# Tuning a nanobody against RsfS, substitution by substitution

The target is the bacterial ribosomal silencing factor RsfS.

Target sequence: MNLTLRDTLAVIAEAVSDKKGTEPVFLDLRGVVDYLDVICITSGETSLQNRAVADRVVERLKNCDIIPLSLQGYEDGSWILLDYGAFVVHVMLPELRSFYRLEELWSEGRLITV

Starting nanobody, numbered sequentially like the target: QVQLQESGGGLVQAGGSLRLSCKASGIISSDYVMTWYRQAPGKERELVALIMITGRKNTVDSVKGRFTISRDNVQNTVYLEMNNLKPEDTAVYYCNALRLENLAEYWGQGTQVTVSS

Co-folded model of the target and the binder:
């Protein structure tokens, strides 16, 4: 089954919500950079919650035949990176999210409402 | 023993260029999120650029188009290429390494960049 980008982001948004991930942000980088279409950034209040959010995202996308290219930071859980190639998902504790300010680094992106 | 050693700073006239290096030892820099920060006198340390473990990289808006971060895995070194320098770029520039798997974090000692008008 071929999902559109918007359908894929909706799956991610639902998975994040299922595990109570907070402040999800989707930035559309198409037309801004050539190497990445979308960045998703969300938070959990604990490493355990971050792992739960990441697990659900992986599970729900796997049900759509979408498999990550790499998964980093899962064991610690404070900052988990799911790299799907065309899009990436960051699941971060709030303090790390505030410190690294990824949304500001890619502020050229267009905010997507999902 | 982990060390990050910055070099390449100095005095340059506005419009000029510098290339900063961050040589890592005791770690493999490609296993870390590598970040450049800067701190001007009396100001907070601010993020300038980062390169992720995946190789994805970016810079903050104030230096976009002028600064480029890169990594040489053979030399175990991260670079910050700074072009069209402005006096407001004057700061001590710091290299930072963060390993997502255990949050091990290391800082370099900093290198001074001074841009004269």
């Amino acid at each position: 089954m071929n999902l559109t980008l918007r359908d894929t982001l909706a799956v991610i948004a639902e998975a994040v919500s299922d595990k109570k991930g907070t402040e999800p942000v989707f930035l559309d980088l198409r037309g801004v950079v050539d190497y990445l279409d979308v960045i998703c950034i969300t938070s959990g209040e604990t490493s355990l919650q971050n792992r739960a959010v990441a697990d659900r995202v992986v599970e729900r996308l796997k049900n759509c035949d979408i498999i990550p290219l790499s998964l980093q930071g899962y064991e610690d859980g404070s900052w988990i990176l799911l790299d799907y190639g065309a899009f990436v998902v960051h699941v971060m504790l709030p303090e790390l999210r505030s410190f690294y300010r990824l949304e500001e680094l890619w502020s050229e992106g267009r905010l997507i409402t999902v | 023993q982990v060390q990050l050693q910055e070099s390449g700073g100095g005095l340059v006239q506005a419009g000029g260029s510098l290339r900063l290096s961050c040589k890592a030892s005791g770690i493999i820099s490609s296993d870390y999120v590598m970040t450049w920060y800067r701190q001007a006198p009396g100001k907070e340390r601010e993020l300038v650029a980062l390169i992720m473990i995946t190789g994805r990289k970016n810079t903050v808006d104030s230096v976009k188009g002028r600064f480029t971060i890169s990594r040489d895995n053979v030399q175990n070194t991260v670079y910050l290429e700074m072009n069209n320098l402005k006096p407001e770029d004057t700061a001590v520039y710091y290299c930072n390494a963060l390993r997502l798997e255990n949050l091990a974090e290391y800082w370099g000692q900093g290198t001074q960049v001074t841009v004269s008008s």

All structures and binding changes described here are computed predictions, not experimental observations.

## 1. What does N58->Q do in the nanobody's CDR2?

Result: Predicted binding is weaker, so the starting nanobody remains the current lead. Glutamine keeps the amide and adds one carbon. Neither nanobody settles into a reliable position on RsfS, so there are no trustworthy contacts to explain the loss.

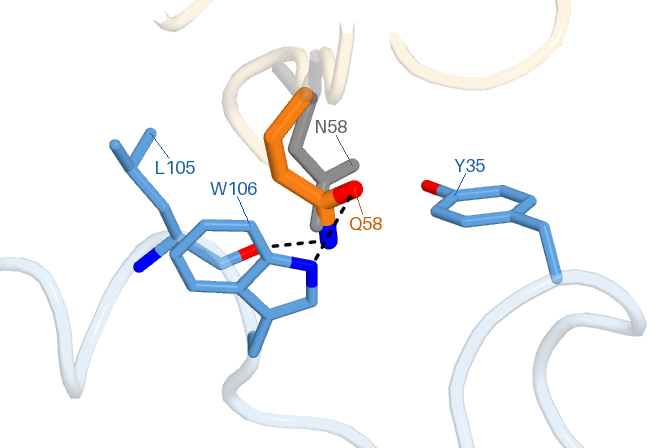
N58->Q with target Y35, L105 and W106, showing the old side chain in gray, the new one in orange and target residues in blue. Each close-up shows one of several predicted models, with close polar atoms joined by dashes; the text goes by what most predictions agree on, which may be fewer bonds.

## 2. How does T35->V fare in CDR1?

Result: Predicted binding is about the same, and T35 stays. Valine has nearly the shape of threonine, with a methyl replacing the hydroxyl. The binding mode is uncertain with either.

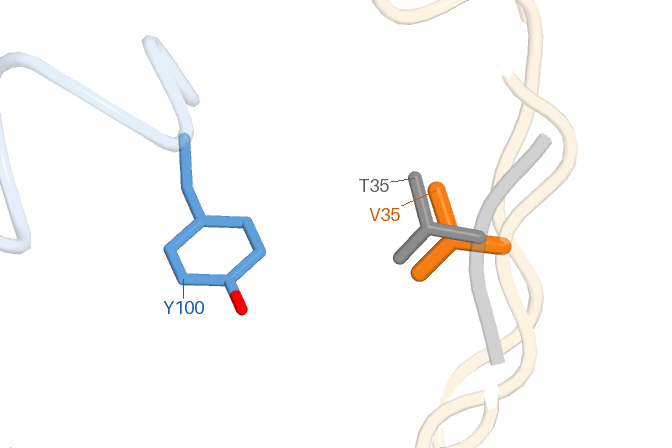
T35->V with target Y100.

## 3. What happens with L98->V in CDR3?

Result: The design comes out roughly level in the prediction and is not kept. The side chain becomes shorter but stays hydrophobic, and the nanobody's placement remains unresolved.

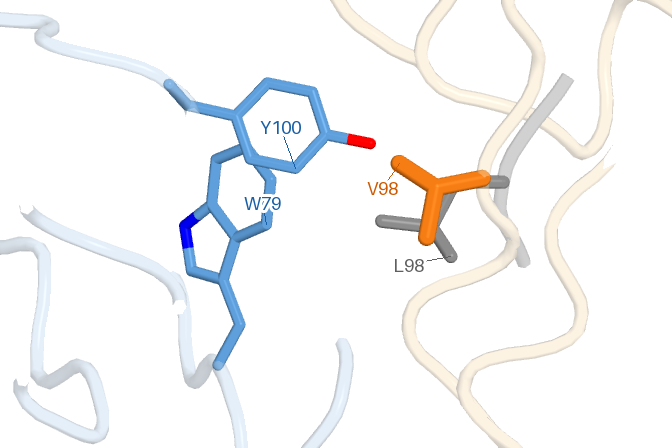
L98->V with target W79 and Y100.

## 4. What about E101->V in CDR3?

Result: Expected affinity is essentially unchanged, so E101 stays. Trading a negative charge for a small hydrophobic group is a big chemical step, but it yields no dependable model of the complex.

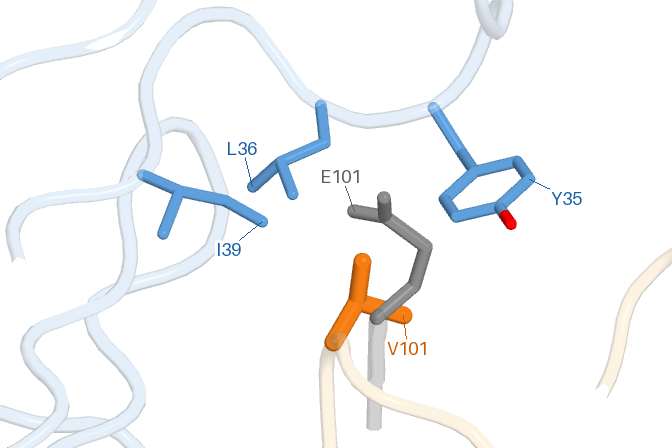
E101->V with target Y35, L36 and I39, the old binder overlaid on the new pose.

## 5. How does L98->S compare in CDR3?

Result: This substitution is expected to reduce affinity and is dropped. Since valine is tolerated here and polar serine is not, the position may prefer a hydrophobic side chain, though the structures are too uncertain to show why.

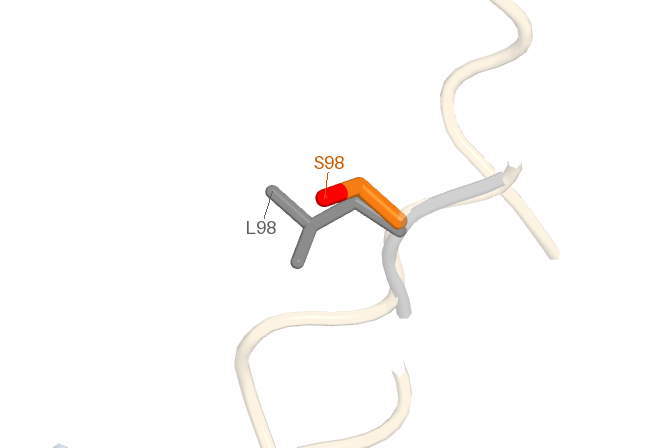
L98->S, the old binder overlaid on the new pose, with no target residue near enough to draw.

## 6. What do R56->K, L100->K and L103->S do together?

Result: The design comes out behind in the prediction, and none of the three is kept. It swaps one positive residue for another in CDR2 and replaces two CDR3 leucines with a charged and a polar residue. Losing hydrophobic surface could matter, but there is no reliable complex to inspect, and no single substitution can be blamed.

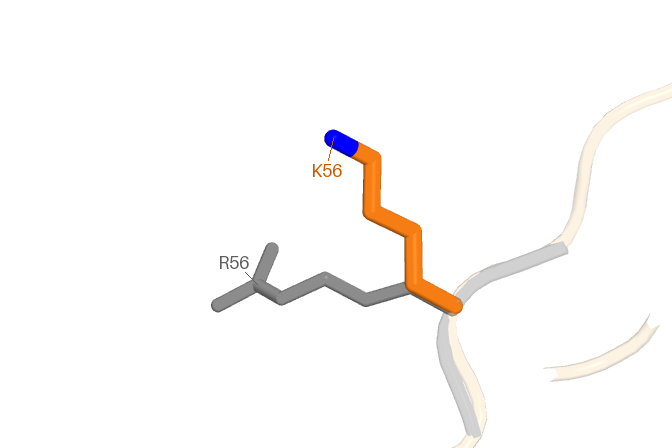
R56->K, the old binder overlaid on the new pose, with no target residue near enough to draw.

## 7. What is the effect of L103->F in CDR3?

Result: Predicted binding holds about steady, and the starting nanobody is still the current lead. The aromatic ring adds hydrophobic bulk without settling where the nanobody sits.

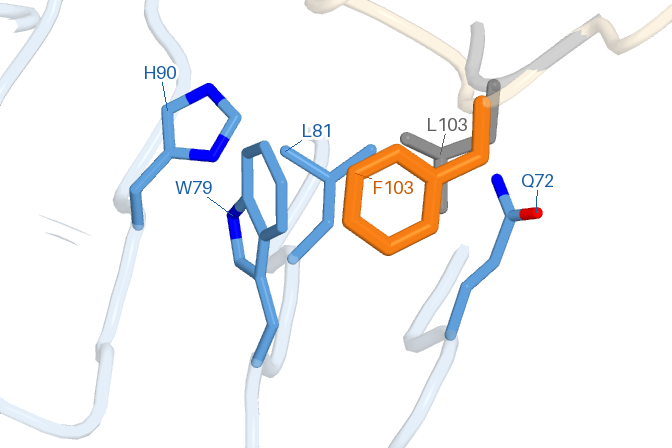
L103->F with target Q72, W79, L81 and H90, the old binder overlaid on the new pose.

## 8. How does N96->Y fare at the base of CDR3?

Result: Predicted binding is weaker, so N96 stays. A small amide gives way to a large ring, but with both placements in doubt, contacts cannot account for the outcome.

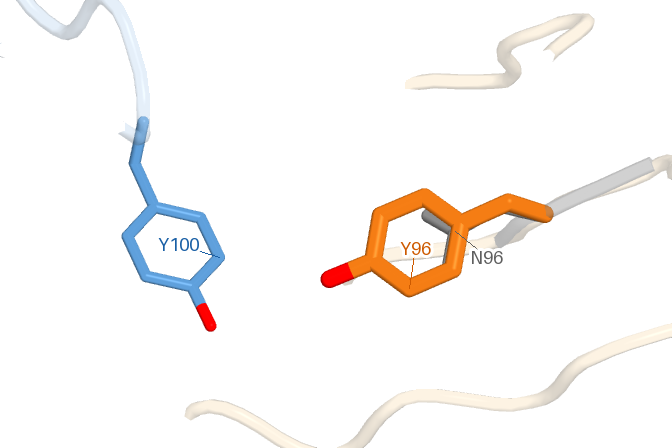
N96->Y with target Y100, the old binder overlaid on the new pose.

## 9. What happens with N58->G in CDR2?

Result: The design comes out ahead in the prediction and becomes the current lead. The nanobody now takes up a credible position, with G58 just brushing target L105 and W106.

Glycine has no side chain to pack, so the benefit probably comes from making room or freeing the backbone. Either could let CDR2 approach the target closely, and a need for room would also fit the loss with glutamine in design 1.

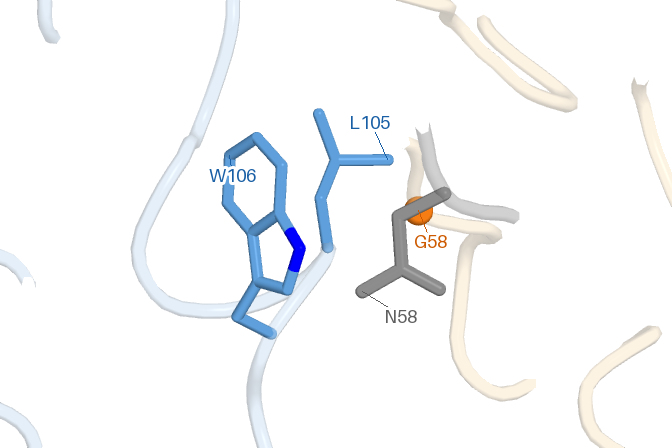
N58->G with target L105 and W106.

## 10. What does R56->L do in CDR2?

Result: Predicted binding is much stronger, and this design takes over as the current lead. Nanobody R56 lay against target L36 and V88, with a salt bridge to D83 and a hydrogen bond to the backbone of G85. Leucine gives up both polar links and nestles among target L29, Y35, L36, I39 and W106.

That cluster is hydrophobic, so it plausibly suits a compact nonpolar side chain better than a long charged one. Contacts also appear elsewhere: nanobody M52 meets target H90, nanobody K64 forms a salt bridge with target E108, and nanobody E101 rests on target Q72.

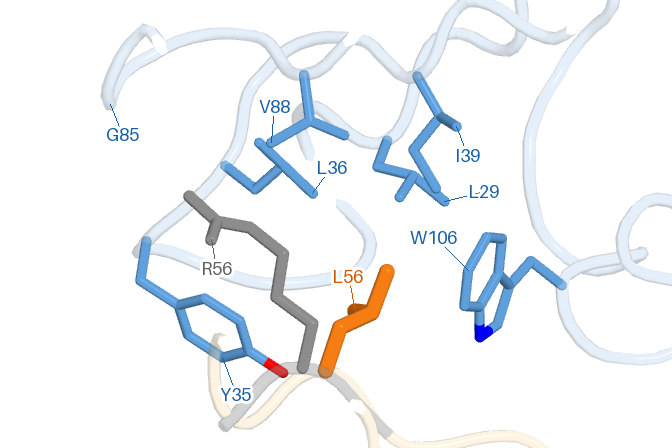
R56->L with target L29, Y35, L36, I39, G85, V88 and W106.

## 11. How do L50->F, T59->S and L100->Y fare together?

Result: This set is expected to reduce affinity sharply and is discarded. In the current lead's CDR2, L50 packs against target L105, and T59 makes a backbone-to-backbone hydrogen bond with the same residue. In CDR3, L100 lies against target W79.

After the substitutions, the nanobody no longer has a reliable placement. The two larger rings may crowd the interface, or serine may support the backbone less well, but these effects cannot be separated.

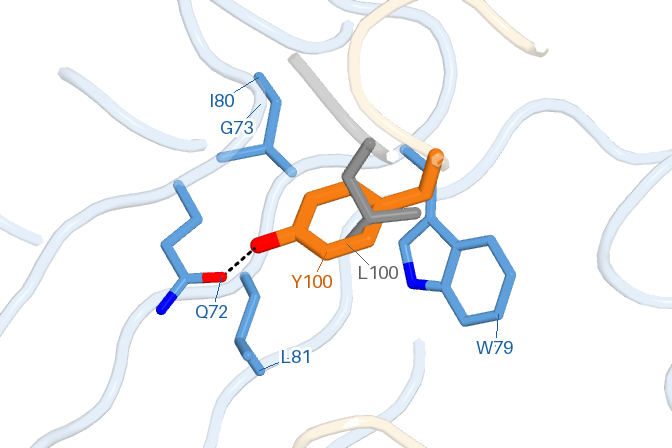
L100->Y with target Q72, G73, W79, I80 and L81.

## 12. What about G55->V, L56->N and L100->F?

Result: The design falls far behind in the prediction, and the current lead stands. Some local contacts grow. In CDR2, V55 packs against target Y35, which glycine only grazed, and nanobody K57 joins it there. In CDR3, F100 reaches target Q72 and L81 as well as W79.

However, N56 keeps only target W106 from leucine's hydrophobic cluster, while adding a hydrogen bond to H90. Nanobody M52, T59 and E101 also lose their links to target W106, L105 and Q72, respectively. Giving up the leucine packing at 56 is a plausible cause, though it is not tested alone.

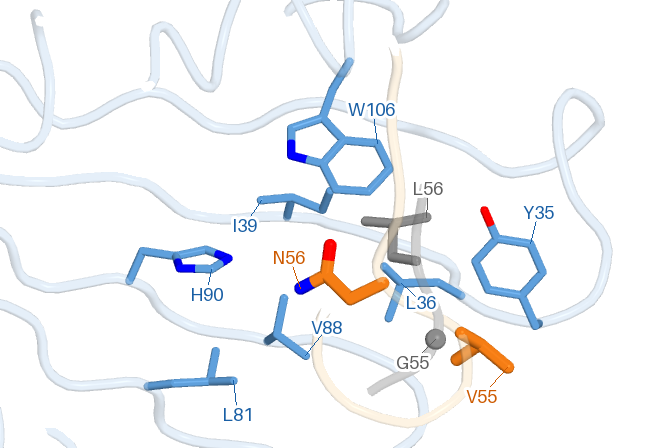
L56->N and G55->V with target Y35, L36, I39, L81, V88, H90 and W106.

## 13. What is the effect of N102->T in CDR3?

Result: Expected affinity hardly moves, and N102 stays. Both small polar side chains only skim target D76, which suggests that this position contributes little.

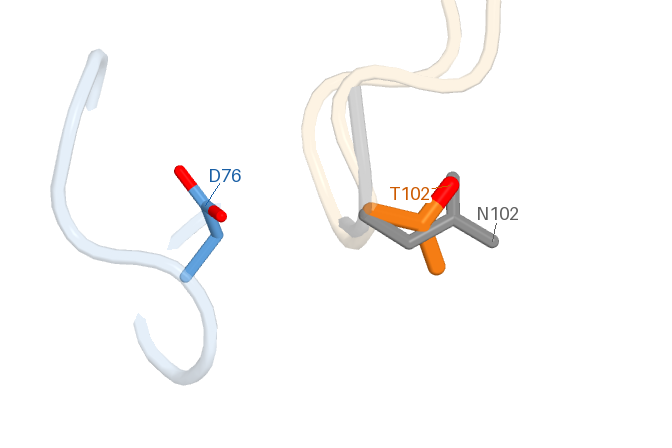
N102->T with target D76.

## 14. How does L103->M compare in CDR3?

Result: The substitution is expected to enhance affinity and is carried into the current lead. Leucine packed against target D76 alone, whereas methionine also reaches S78 and the helix residue L96. Its longer, flexible chain probably fits this surface more fully. The predicted gain comes despite losing the backbone hydrogen bond between nanobody T59 and target L105.

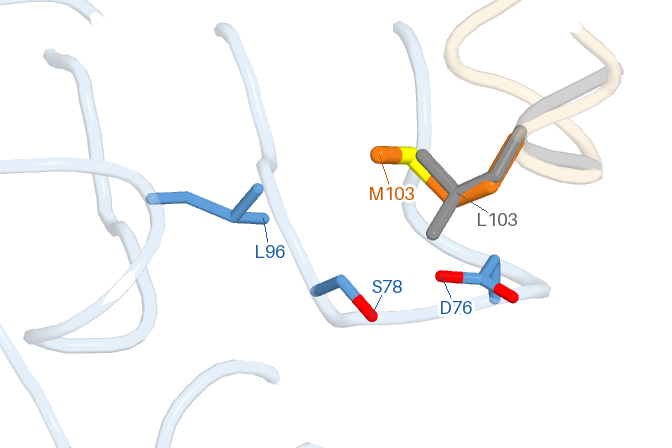
L103->M with target D76, S78 and L96.

## 15. What does N102->T do beside M103?

Result: Once again the design is about level in the prediction, and it is not kept. Position 102 still makes only glancing contact with target D76. The hydrogen bond from nanobody T59 to target L105 returns without a clear benefit, so that bond alone seems a poor guide to the outcome.

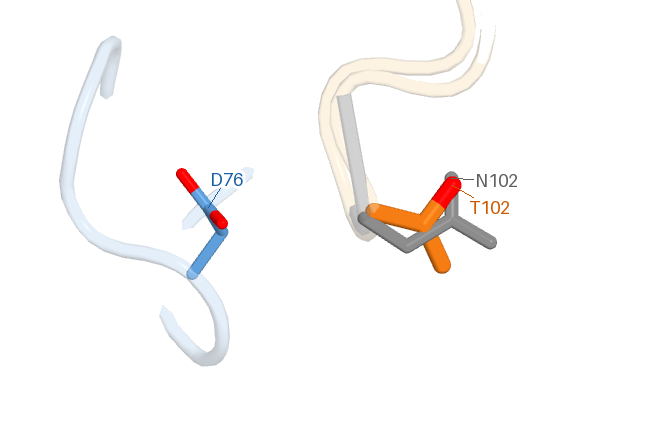
N102->T in the M103 design, with target D76.

## 16. What happens with K57->P, R99->D and E101->D?

Result: Predicted binding is stronger, and all three substitutions enter the current lead. In CDR2, P57 keeps the backbone hydrogen bond that lysine made to target W106. In CDR3, position 99 has no consistent target contact before or after, while D101 keeps the hydrogen bond to the backbone of target G73 but loses glutamate's packing on Q72. Elsewhere, nanobody T59 regains its bond to target L105, and nanobody L56 loses touch with target Y35.

These contacts do not readily explain the gain. Proline may stiffen CDR2 in a useful shape, or the more negative charge may help, but the credit belongs to the set.

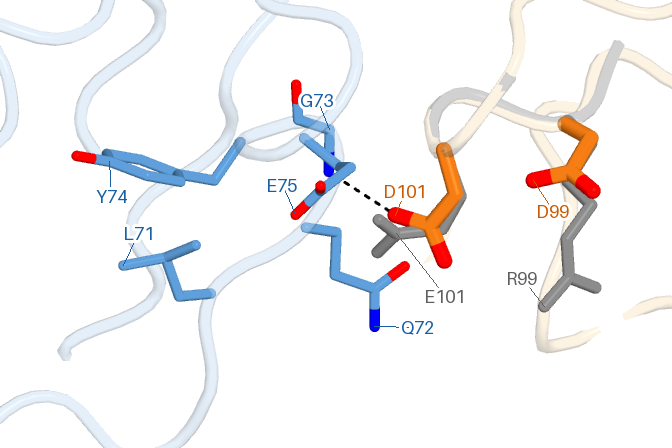
E101->D and R99->D with target L71, Q72, G73, Y74 and E75.

## 17. How does G58->Q fare in CDR2?

Result: Predicted binding is much weaker, so G58 stays. Glutamine presses against target L105 and W106, which glycine only brushed, and nanobody V33 picks up target W79. Meanwhile, nanobody L56 loses target L36 and I39, and nanobody P57 loses its backbone hydrogen bond to target W106.

The added side chain appears to wedge CDR2 out of its favored position. That reading agrees with designs 1 and 9: extra contact at 58 can cost its neighbors their fit.

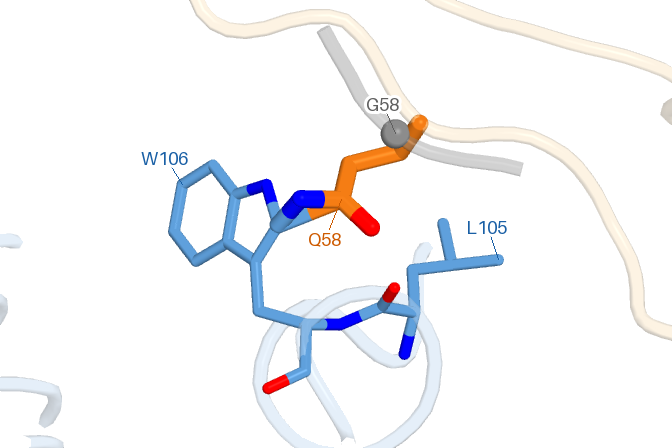
G58->Q with target L105 and W106.

## The best design overall

Design 16 is the best of the series, carrying R56->L, K57->P, N58->G, R99->D, E101->D and L103->M. Its predicted binding is far stronger than the starting nanobody's, and its interface is modelled with confidence.

Final sequence: QVQLQESGGGLVQAGGSLRLSCKASGIISSDYVMTWYRQAPGKERELVALIMITGLPGTVDSVKGRFTISRDNVQNTVYLEMNNLKPEDTAVYYCNALDLDNMAEYWGQGTQVTVSS

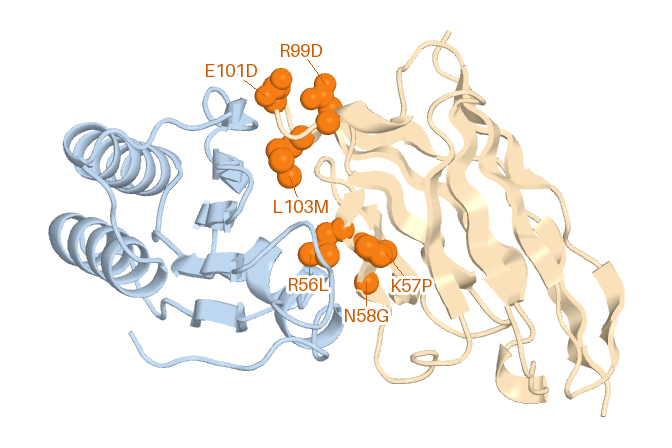
The whole final complex, with the target in pale blue, the nanobody in pale orange and side chains that differ from the start as orange spheres.

## What does RsfS want from a binder?

The predictions favor hydrophobic packing supported by backbone hydrogen bonds, with the clearest preferences in CDR2. Nanobody position 56 does best with leucine, set against target L29, L36, I39 and W106, and position 58 with glycine. On either side of that glycine, P57 and T59 bond through their backbones to target W106 and L105. Nanobody M52 covers target W79, H90 and W106, while I53 rests on target Q72.

In CDR3, the predictions favor flexible methionine at 103, reaching target D76, S78 and L96. Nanobody L98 and L100 supply aliphatic packing on target W79, and D101 bonds to the backbone of target G73. Position 102 accepts asparagine or threonine about equally.

Nonpolar side chains also cover the target's helical residues: framework Y37 lies against target F99, while framework L47 and CDR2's L50 meet target Y100 and L105. Framework K64 bonds to the backbone of target E104 and L105 and pairs with E108. Framework D61 contacts target E104 despite their like charges. These framework positions are never varied, so their preferences remain open.

The predictions argue against an amide side chain at nanobody position 58, arginine at 56 even with its salt bridge, and, less certainly, serine at 98 or tyrosine at 96. Asparagine at 56 and aromatic rings at 50 or 100 also call for caution, though they appear only in combined substitutions. Above all, the predictions disfavor adding a local contact at the expense of CDR2's close fit around target W106.